The target's binding site is marked by a cysteine followed at once by a proline, part of the Cys-Pro-X-Pro motif that the TusA family is known for. The target is a TusA family sulfurtransferase protein from Bacillota, and the binder is a nanobody, a single antibody domain that reaches its target mainly through three loops, CDR1 to CDR3. All structures and binding effects described here were computed, and none has been tested at the bench.

Target sequence: MSKKIDCLGDFCPIPLLKAEQEYKKIKNGEKFTIITDLSCATSNIRSAFKDEKCIIEDEEEMPGIWKITIKKL

Starting binder sequence: QVQLVESGGGLVQAGGSLRLSCAASGFTSSSYNMYWYRQAPGKEREWVAAILTLVGSIEYADSVKGRFTISRDNAKNTVYLQMNSLKPEDTAVYYCYVFRGGDYWGQGTQVTVSA

A model of the two together, with the target as the first chain:
């Protein structure tokens, strides 16, 4: 149901750029998930999206692998 | 209301330099990231450089690292892209971009690098 965007192996700021590009494509109420091994990706995404009407959830699925889910409101 | 205006493009020989400017207006603060993208004929728009103001870092695409320098004048709310050692592969329309409360692009400025 929710789209997953594979950012494993990507360096800063690629996960952020991909999140921005996907966010413009989705409609209100839709969500997507960034899969990343870049530990700073969450803070980059949260700061860049601070003025967006969205919910951001993050979890470390396994050591060194983060899932960052962004839902557009 | 919000506007991004690029300038400084032109025709230059390989090995030459250009400085692009992006003047931003209509934002209530300078607390936002600014990006340069480019689009060559027949290709997808690609990221070139970023000032990640909110986290205090500057990043470049591998293809321009060491040749391009991004900088910002907060008093003028203007971002610059200094392009040195230009190659024909750098030929593209260059766009500035802001992601804040919406998706904001400038009109683009043409850079043409002749062999």

Residues are numbered sequentially along each chain, so the nanobody numbers do not follow an antibody scheme.

The site combined a loop holding Cys12 and Pro13, a helix with Ile14, Leu17, Glu20, Tyr23 and Lys24, and a second helix with Ser47 and Phe49 that ran into a charged loop, Lys50, Asp51 and Glu52. In the starting model, binder Trp47 lay against target Pro13, Ile14 and Leu17, while binder Glu59 touched Cys12 and Pro13. Binder Tyr35 contacted Leu17 and Glu20 and hydrogen-bonded to Glu20. CDR2 placed Leu54 on Ser47 and Lys50. In CDR3, Phe99 met Glu20, Tyr23, Phe49 and Glu52, Arg100 formed a salt bridge with Asp51 despite the nearby Lys50, the backbone of Gly101 hydrogen-bonded to Glu52, and Asp103 formed a salt bridge with Lys24.

This starting design was the first template. Each step tested one or two swaps on the template of the moment.

## Step 1: p.Leu54Asn

The predicted effect of p.Leu54Asn, a swap in CDR2, on binding was null. Leu54 had rested on target Ser47 and Lys50. Asn54 instead hydrogen-bonded to Ser47, including its backbone, and binder Ser31 gained a hydrogen bond to Lys50. Binder Arg100 no longer sat close to the like-charged Lys50. Polar bonding probably made up for the lost greasy contact, since this patch offers polar partners. The template stayed as it was.

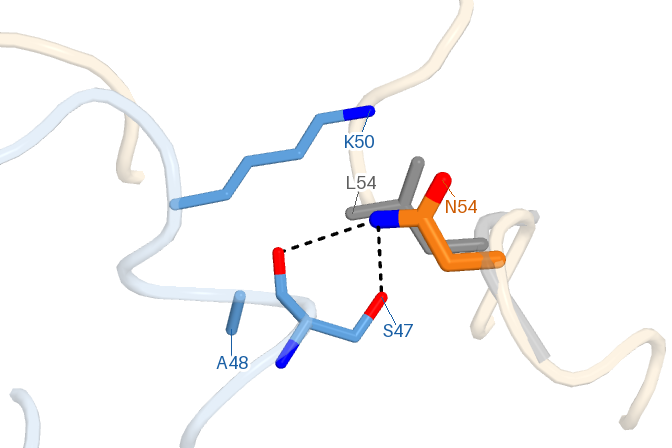
Close-up of p.Leu54Asn with target residues Ser47, Ala48 and Lys50; the old side chain is gray, the new one orange and the target's residues blue. Dashes in these pictures mark polar contacts in a single prediction; the text counts only contacts that most of the models share.

## Step 2: p.Ser31Arg

The swap p.Ser31Arg, in CDR1, was predicted to be binding-neutral. Ser31 had made only slight contact with target Lys50, and Arg31 put a second positive charge near that lysine. Elsewhere, binder Tyr32 gained a hydrogen bond to target Asp51, while binder Arg100 lost its salt bridge with Asp51 and moved out of range of Lys50. The likely reading is that these gains and losses roughly cancelled. The template was again unchanged.

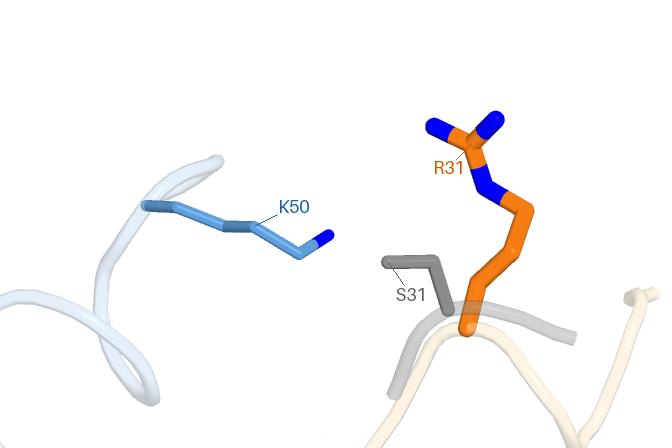
Close-up of p.Ser31Arg with target residue Lys50.

## Step 3: p.Arg100Asn

For p.Arg100Asn, in CDR3, the binding call was unchanged relative to the template, as far as the model could tell. Arg100 had paired with target Asp51 while sitting near Lys50, an attraction and a repulsion side by side. Asn100 carried no charge and kept only light contact with Lys50, Asp51 and Glu52. Giving up both the favorable and the unfavorable charge contact may explain why so little changed. Arg100 stayed in the template.

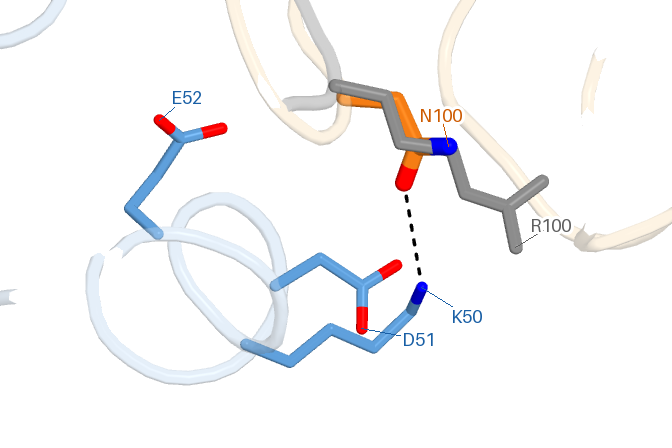
Close-up of p.Arg100Asn with target residues Lys50, Asp51 and Glu52.

## Step 4: p.Phe99Arg

Our model estimated that p.Phe99Arg, in CDR3, greatly diminished binding. Phe99 had been in contact with target Glu20, Tyr23, Phe49 and Glu52. With Arg99, the model could not place the binder on the site with any assurance, so the new contacts cannot be read. Two acidic residues nearby might seem to invite an arginine, but a charged side chain was probably a poor substitute for an aromatic one beside Tyr23 and Phe49. Phe99 was retained.

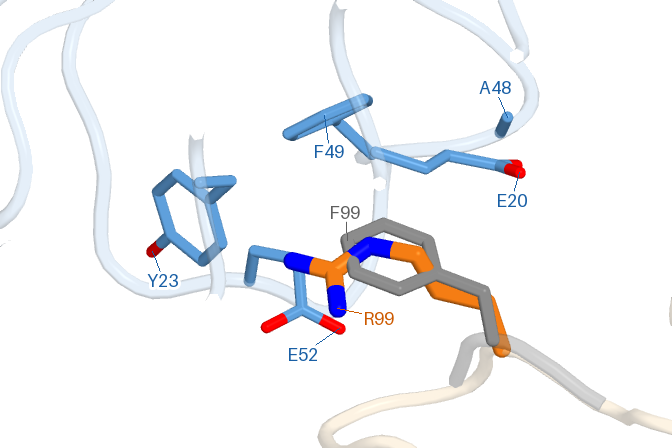
Close-up of p.Phe99Arg, laid onto the earlier design's pose, with target residues Glu20, Tyr23, Ala48, Phe49 and Glu52.

## Step 5: p.Leu54Thr

The predicted effect of p.Leu54Thr, a second swap at this CDR2 position, was null. Thr54 kept its contact with target Ser47 but lost the one Leu54 had made with Lys50. The backbone of binder Ser31 picked up a hydrogen bond to Lys50, which may have offset that loss. As with asparagine, a smaller polar side chain appeared to be tolerated beside Ser47. The template kept Leu54.

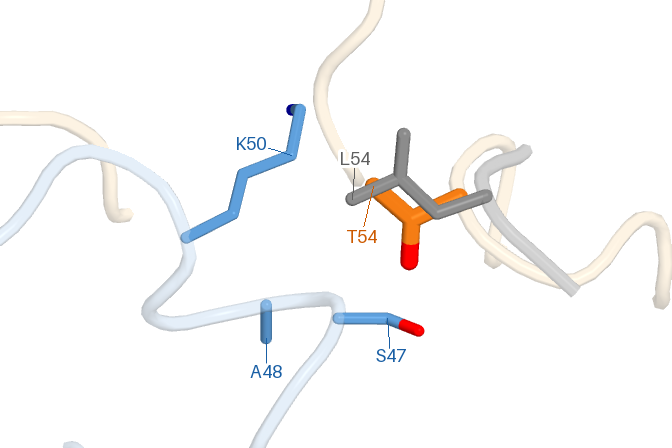
Close-up of p.Leu54Thr with target residues Ser47, Ala48 and Lys50.

## Step 6: p.Val55Thr

The swap p.Val55Thr, in CDR2, was predicted to be a loss for binding. Val55 had lain at the edge of the interface, lightly touching target Ser43, Asn44 and Ser47, and Thr55 kept only a slight contact with Asn44. The two side chains are similar in size, so the added polarity is the likelier cause, though such thin contacts explain the result only in part. Val55 remained in the template.

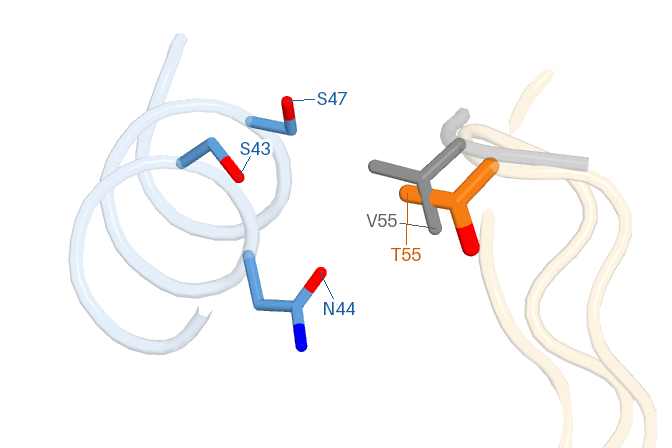
Close-up of p.Val55Thr with target residues Ser43, Asn44 and Ser47.

## Step 7: p.Asp103Gly

For p.Asp103Gly, in CDR3, the predicted binding call was improved relative to the template. Asp103 had formed a salt bridge with target Lys24, and Gly103 replaced it with a hydrogen bond from its own backbone to the same lysine. Binder Tyr32 also gained a hydrogen bond to target Asp51, while binder Arg100 lost its salt bridge there and its closeness to Lys50. That exchange had accompanied a neutral result in step 2, so it probably was not the whole cause. The contacts do not show why a glycine should outdo a charged pair. Gly103 was carried forward in a new template, in which Arg100 only grazed Glu52.

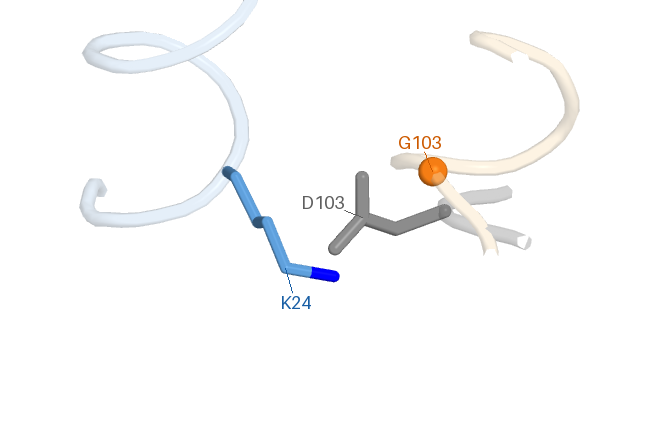
Close-up of p.Asp103Gly with target residue Lys24.

## Step 8: p.Leu52Ser with p.Arg100Lys

Our model estimated that p.Leu52Ser in CDR2 and p.Arg100Lys in CDR3, made together, greatly diminished binding. Leu52 had lightly touched target Cys12, Pro13 and Leu16, and Arg100 had barely met Glu52. The altered binder could not be placed reliably, so neither new side chain has contacts to compare. Replacing a greasy leucine with a small polar serine beside Pro13 and Leu16 is a plausible cause, since lysine kept the charge of arginine, but the pair was never separated. Neither swap was carried forward.

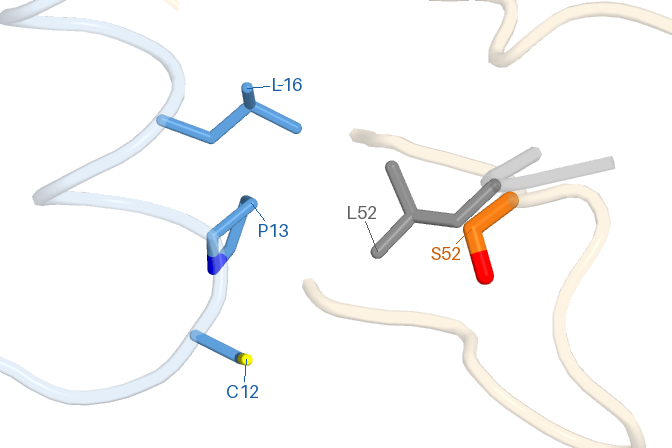
Close-up of p.Leu52Ser with target residues Cys12, Pro13 and Leu16.

## Step 9: p.Leu52Tyr with p.Leu54Arg

The predicted effect of p.Leu52Tyr combined with p.Leu54Arg, both in CDR2, was strongly unfavorable. Leu52 had its light contacts with target Cys12, Pro13 and Leu16, and Leu54 still rested on Ser47 and Lys50. Once more the model offered no dependable position for the changed binder. Arg54 would have brought a positive charge toward Lys50, and Tyr52 a bulkier side chain toward Pro13; either could have done harm, and the blame cannot be divided. The template kept both leucines.

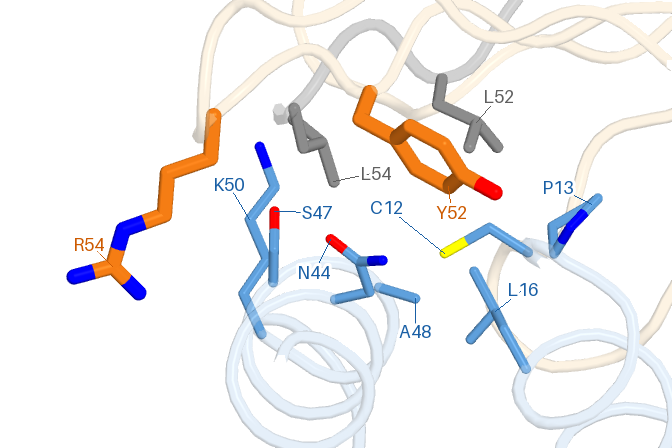
Close-up of p.Leu52Tyr and p.Leu54Arg with target residues Cys12, Pro13, Leu16, Asn44, Ser47, Ala48 and Lys50.

## Step 10: p.Phe99Leu with p.Gly102Ser

The paired CDR3 swaps p.Phe99Leu and p.Gly102Ser were predicted to be a large loss for binding. In the template, Phe99 touched target Glu20, Tyr23, Ala48, Phe49 and Glu52, and the backbone of Gly102 hydrogen-bonded to Glu52. The double variant had no pose that could be trusted. Leucine is greasy but not aromatic, which may matter next to Tyr23 and Phe49, yet the serine may have contributed as well. Phe99 and Gly102 were kept.

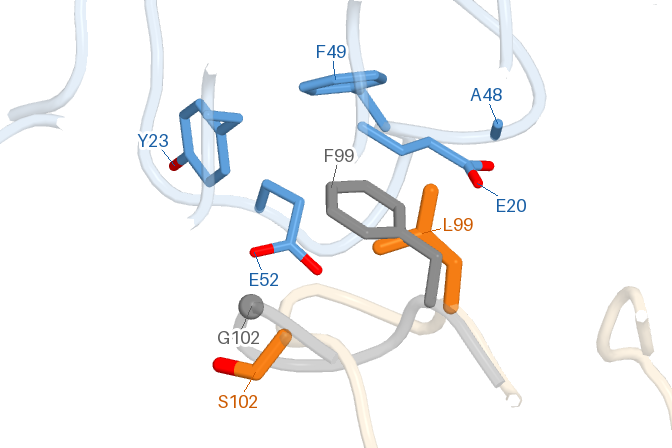
Close-up of p.Phe99Leu and p.Gly102Ser, laid onto the earlier design's pose, with target residues Glu20, Tyr23, Ala48, Phe49 and Glu52.

## Step 11: p.Tyr97Ile

For p.Tyr97Ile, in CDR3, the predicted binding call was much weakened relative to the template. Tyr97 had made only light contact with target Glu20, Gln21 and Lys24, and the model could not settle where the isoleucine variant would sit. Loss of the aromatic ring is a reasonable suspect, though contacts this slight do not account for so large a drop. Tyr97 stayed.

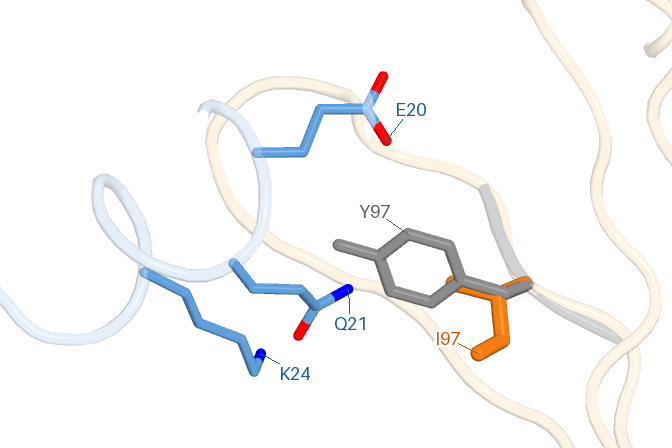
Close-up of p.Tyr97Ile, laid onto the earlier design's pose, with target residues Glu20, Gln21 and Lys24.

## Step 12: p.Tyr32Arg with p.Phe99Leu

Our model estimated that p.Tyr32Arg in CDR1 and p.Phe99Leu in CDR3 together diminished binding by a wide margin. Tyr32 had hydrogen-bonded to target Asp51, and Phe99 had held its contacts with Glu20, Tyr23, Ala48, Phe49 and Glu52. No convincing placement emerged. An arginine could in principle attract Asp51, but Lys50 next door would repel it. Leucine at position 99 had now failed in two pairs, which is suggestive without isolating it. The template was unchanged.

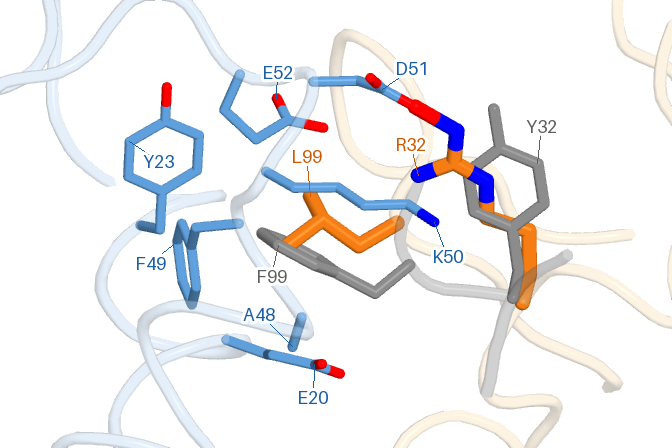
Close-up of p.Phe99Leu and p.Tyr32Arg with target residues Glu20, Tyr23, Ala48, Phe49, Lys50, Asp51 and Glu52.

## Step 13: p.Ser31Gln

The predicted effect of p.Ser31Gln, in CDR1, was null. Both the serine and the longer glutamine made only slight contact with target Lys50. The backbone hydrogen bond from binder Gly103 to target Lys24 disappeared, apparently at little cost. Position 31 seemed to lie far enough out to accept different polar side chains. Ser31 was kept.

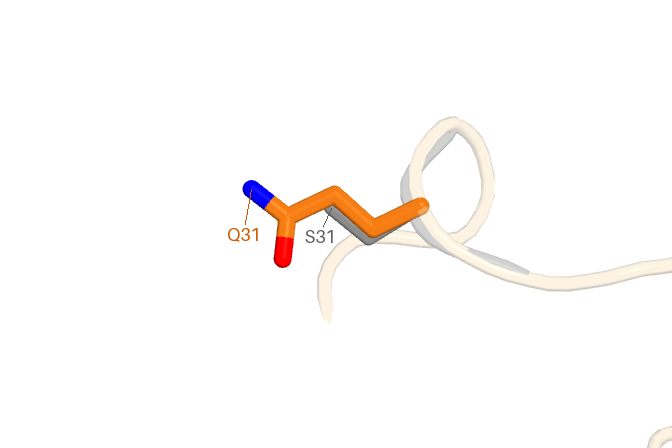
Close-up of p.Ser31Gln, with no target residue close enough to be drawn.

## Step 14: p.Tyr97Thr

The CDR3 swap p.Tyr97Thr was predicted to be a loss for binding. Tyr97 had lightly touched target Glu20, Gln21 and Lys24, whereas Thr97 held no steady contact with the target. The Gly103 backbone bond to Lys24 was lost too, but step 13 had shown the same loss without a penalty. The smaller, non-aromatic side chain is therefore the better explanation. Tyr97 stayed in the template.

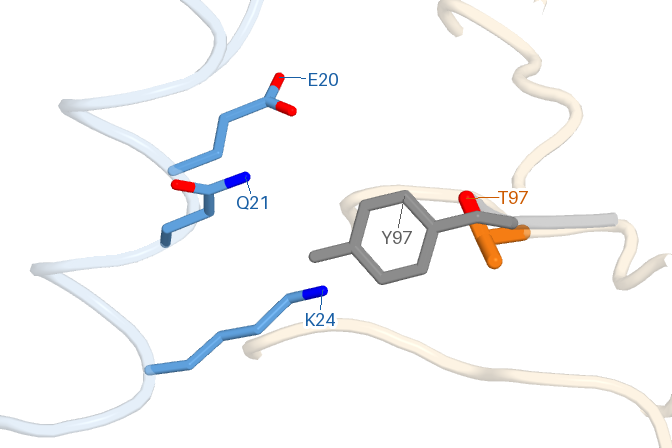
Close-up of p.Tyr97Thr with target residues Glu20, Gln21 and Lys24.

## Step 15: p.Leu54Asn with p.Tyr97Trp

For p.Leu54Asn in CDR2 with p.Tyr97Trp in CDR3, the predicted binding call was improved relative to the template. Asn54 stayed against target Ser47 and hydrogen-bonded to its backbone, giving up the Lys50 contact of Leu54. Trp97 turned the light touch of Tyr97 into firm contact with target Gln21 and Lys24. Binder Glu59 let go of Cys12 but kept Pro13. The larger aromatic surface of tryptophan is a likely contributor, especially as p.Leu54Asn alone had been neutral on the earlier template, but the two were not tested apart here. Both swaps entered the new template.

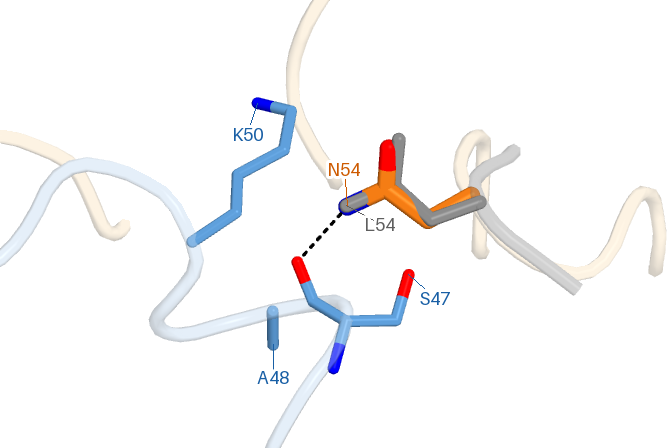
Close-up of p.Leu54Asn with target residues Ser47, Ala48 and Lys50.

## Step 16: p.Glu59Tyr with p.Phe99Tyr

Our model estimated that p.Glu59Tyr in CDR2 and p.Phe99Tyr in CDR3 greatly diminished binding. Glu59 had rested on target Pro13, and Phe99 on Glu20, Tyr23, Ala48, Phe49 and Glu52. The variant could not be positioned with confidence. Tyrosine keeps the ring of phenylalanine but adds a polar hydroxyl, which may suit this greasy contact poorly; the change at Glu59 could equally be responsible. The template from step 15 was kept.

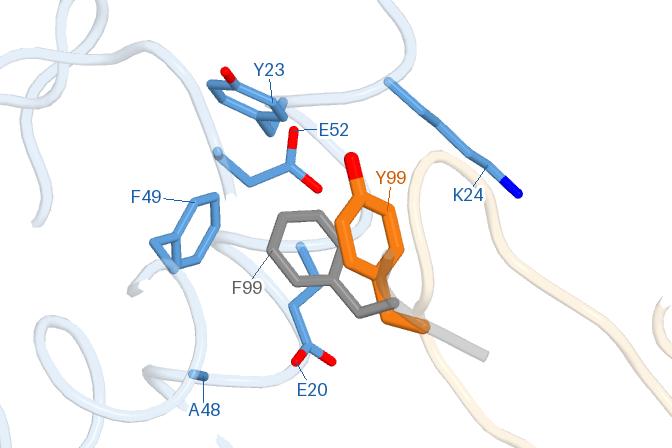
Close-up of p.Phe99Tyr with target residues Glu20, Tyr23, Lys24, Ala48, Phe49 and Glu52.

## The best design

The best design overall was the step 15 template, which carried p.Leu54Asn, p.Tyr97Trp and p.Asp103Gly. It was predicted to bind far better than the starting design, with moderate confidence in its modeled interface.

Best binder sequence: QVQLVESGGGLVQAGGSLRLSCAASGFTSSSYNMYWYRQAPGKEREWVAAILTNVGSIEYADSVKGRFTISRDNAKNTVYLQMNSLKPEDTAVYYCWVFRGGGYWGQGTQVTVSA

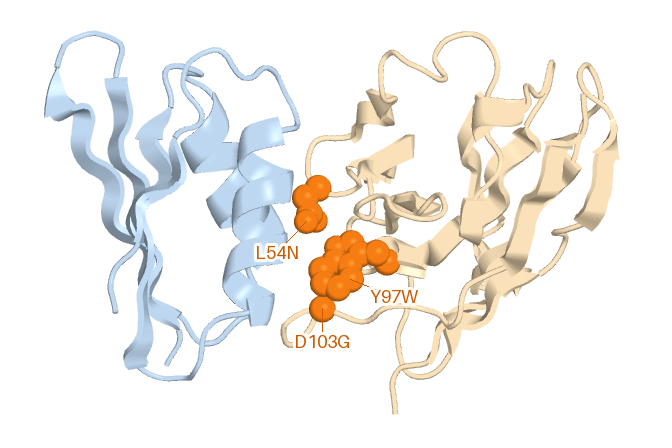
The whole final complex, with the target pale blue, the binder pale orange and the side chains that differ from the start shown as orange spheres.

## What this target wants from a binder

The predictions favored an aromatic anchor at binder position 99, set among target Glu20, Tyr23, Ala48, Phe49 and Glu52. Arginine failed there alone, and leucine and tyrosine failed in pairs, so phenylalanine is the safest choice. Position 97, facing Gln21 and Lys24, also favored a broad aromatic: isoleucine and threonine were predicted to weaken binding, while tryptophan came with a gain shared with Asn54.

Beside Ser47, position 54 accepted small polar side chains as readily as leucine; arginine there is best avoided near Lys50, though it was tried only in a pair. Position 55 favored valine over threonine. Leucine at position 52, near Pro13 and Leu16, looks worth keeping, with the caution that both of its replacements were tested alongside other swaps.

Glycine at position 103 was favored over aspartate, even at the cost of a salt bridge with Lys24. Positions 31 and 100 were more forgiving: arginine and glutamine at 31, and asparagine at 100, left predicted binding about level, so neither appears to carry the interface. Tyr35 and Trp47, which covered target Leu17 and its neighbors throughout, were never changed, and their importance is inferred from contacts alone.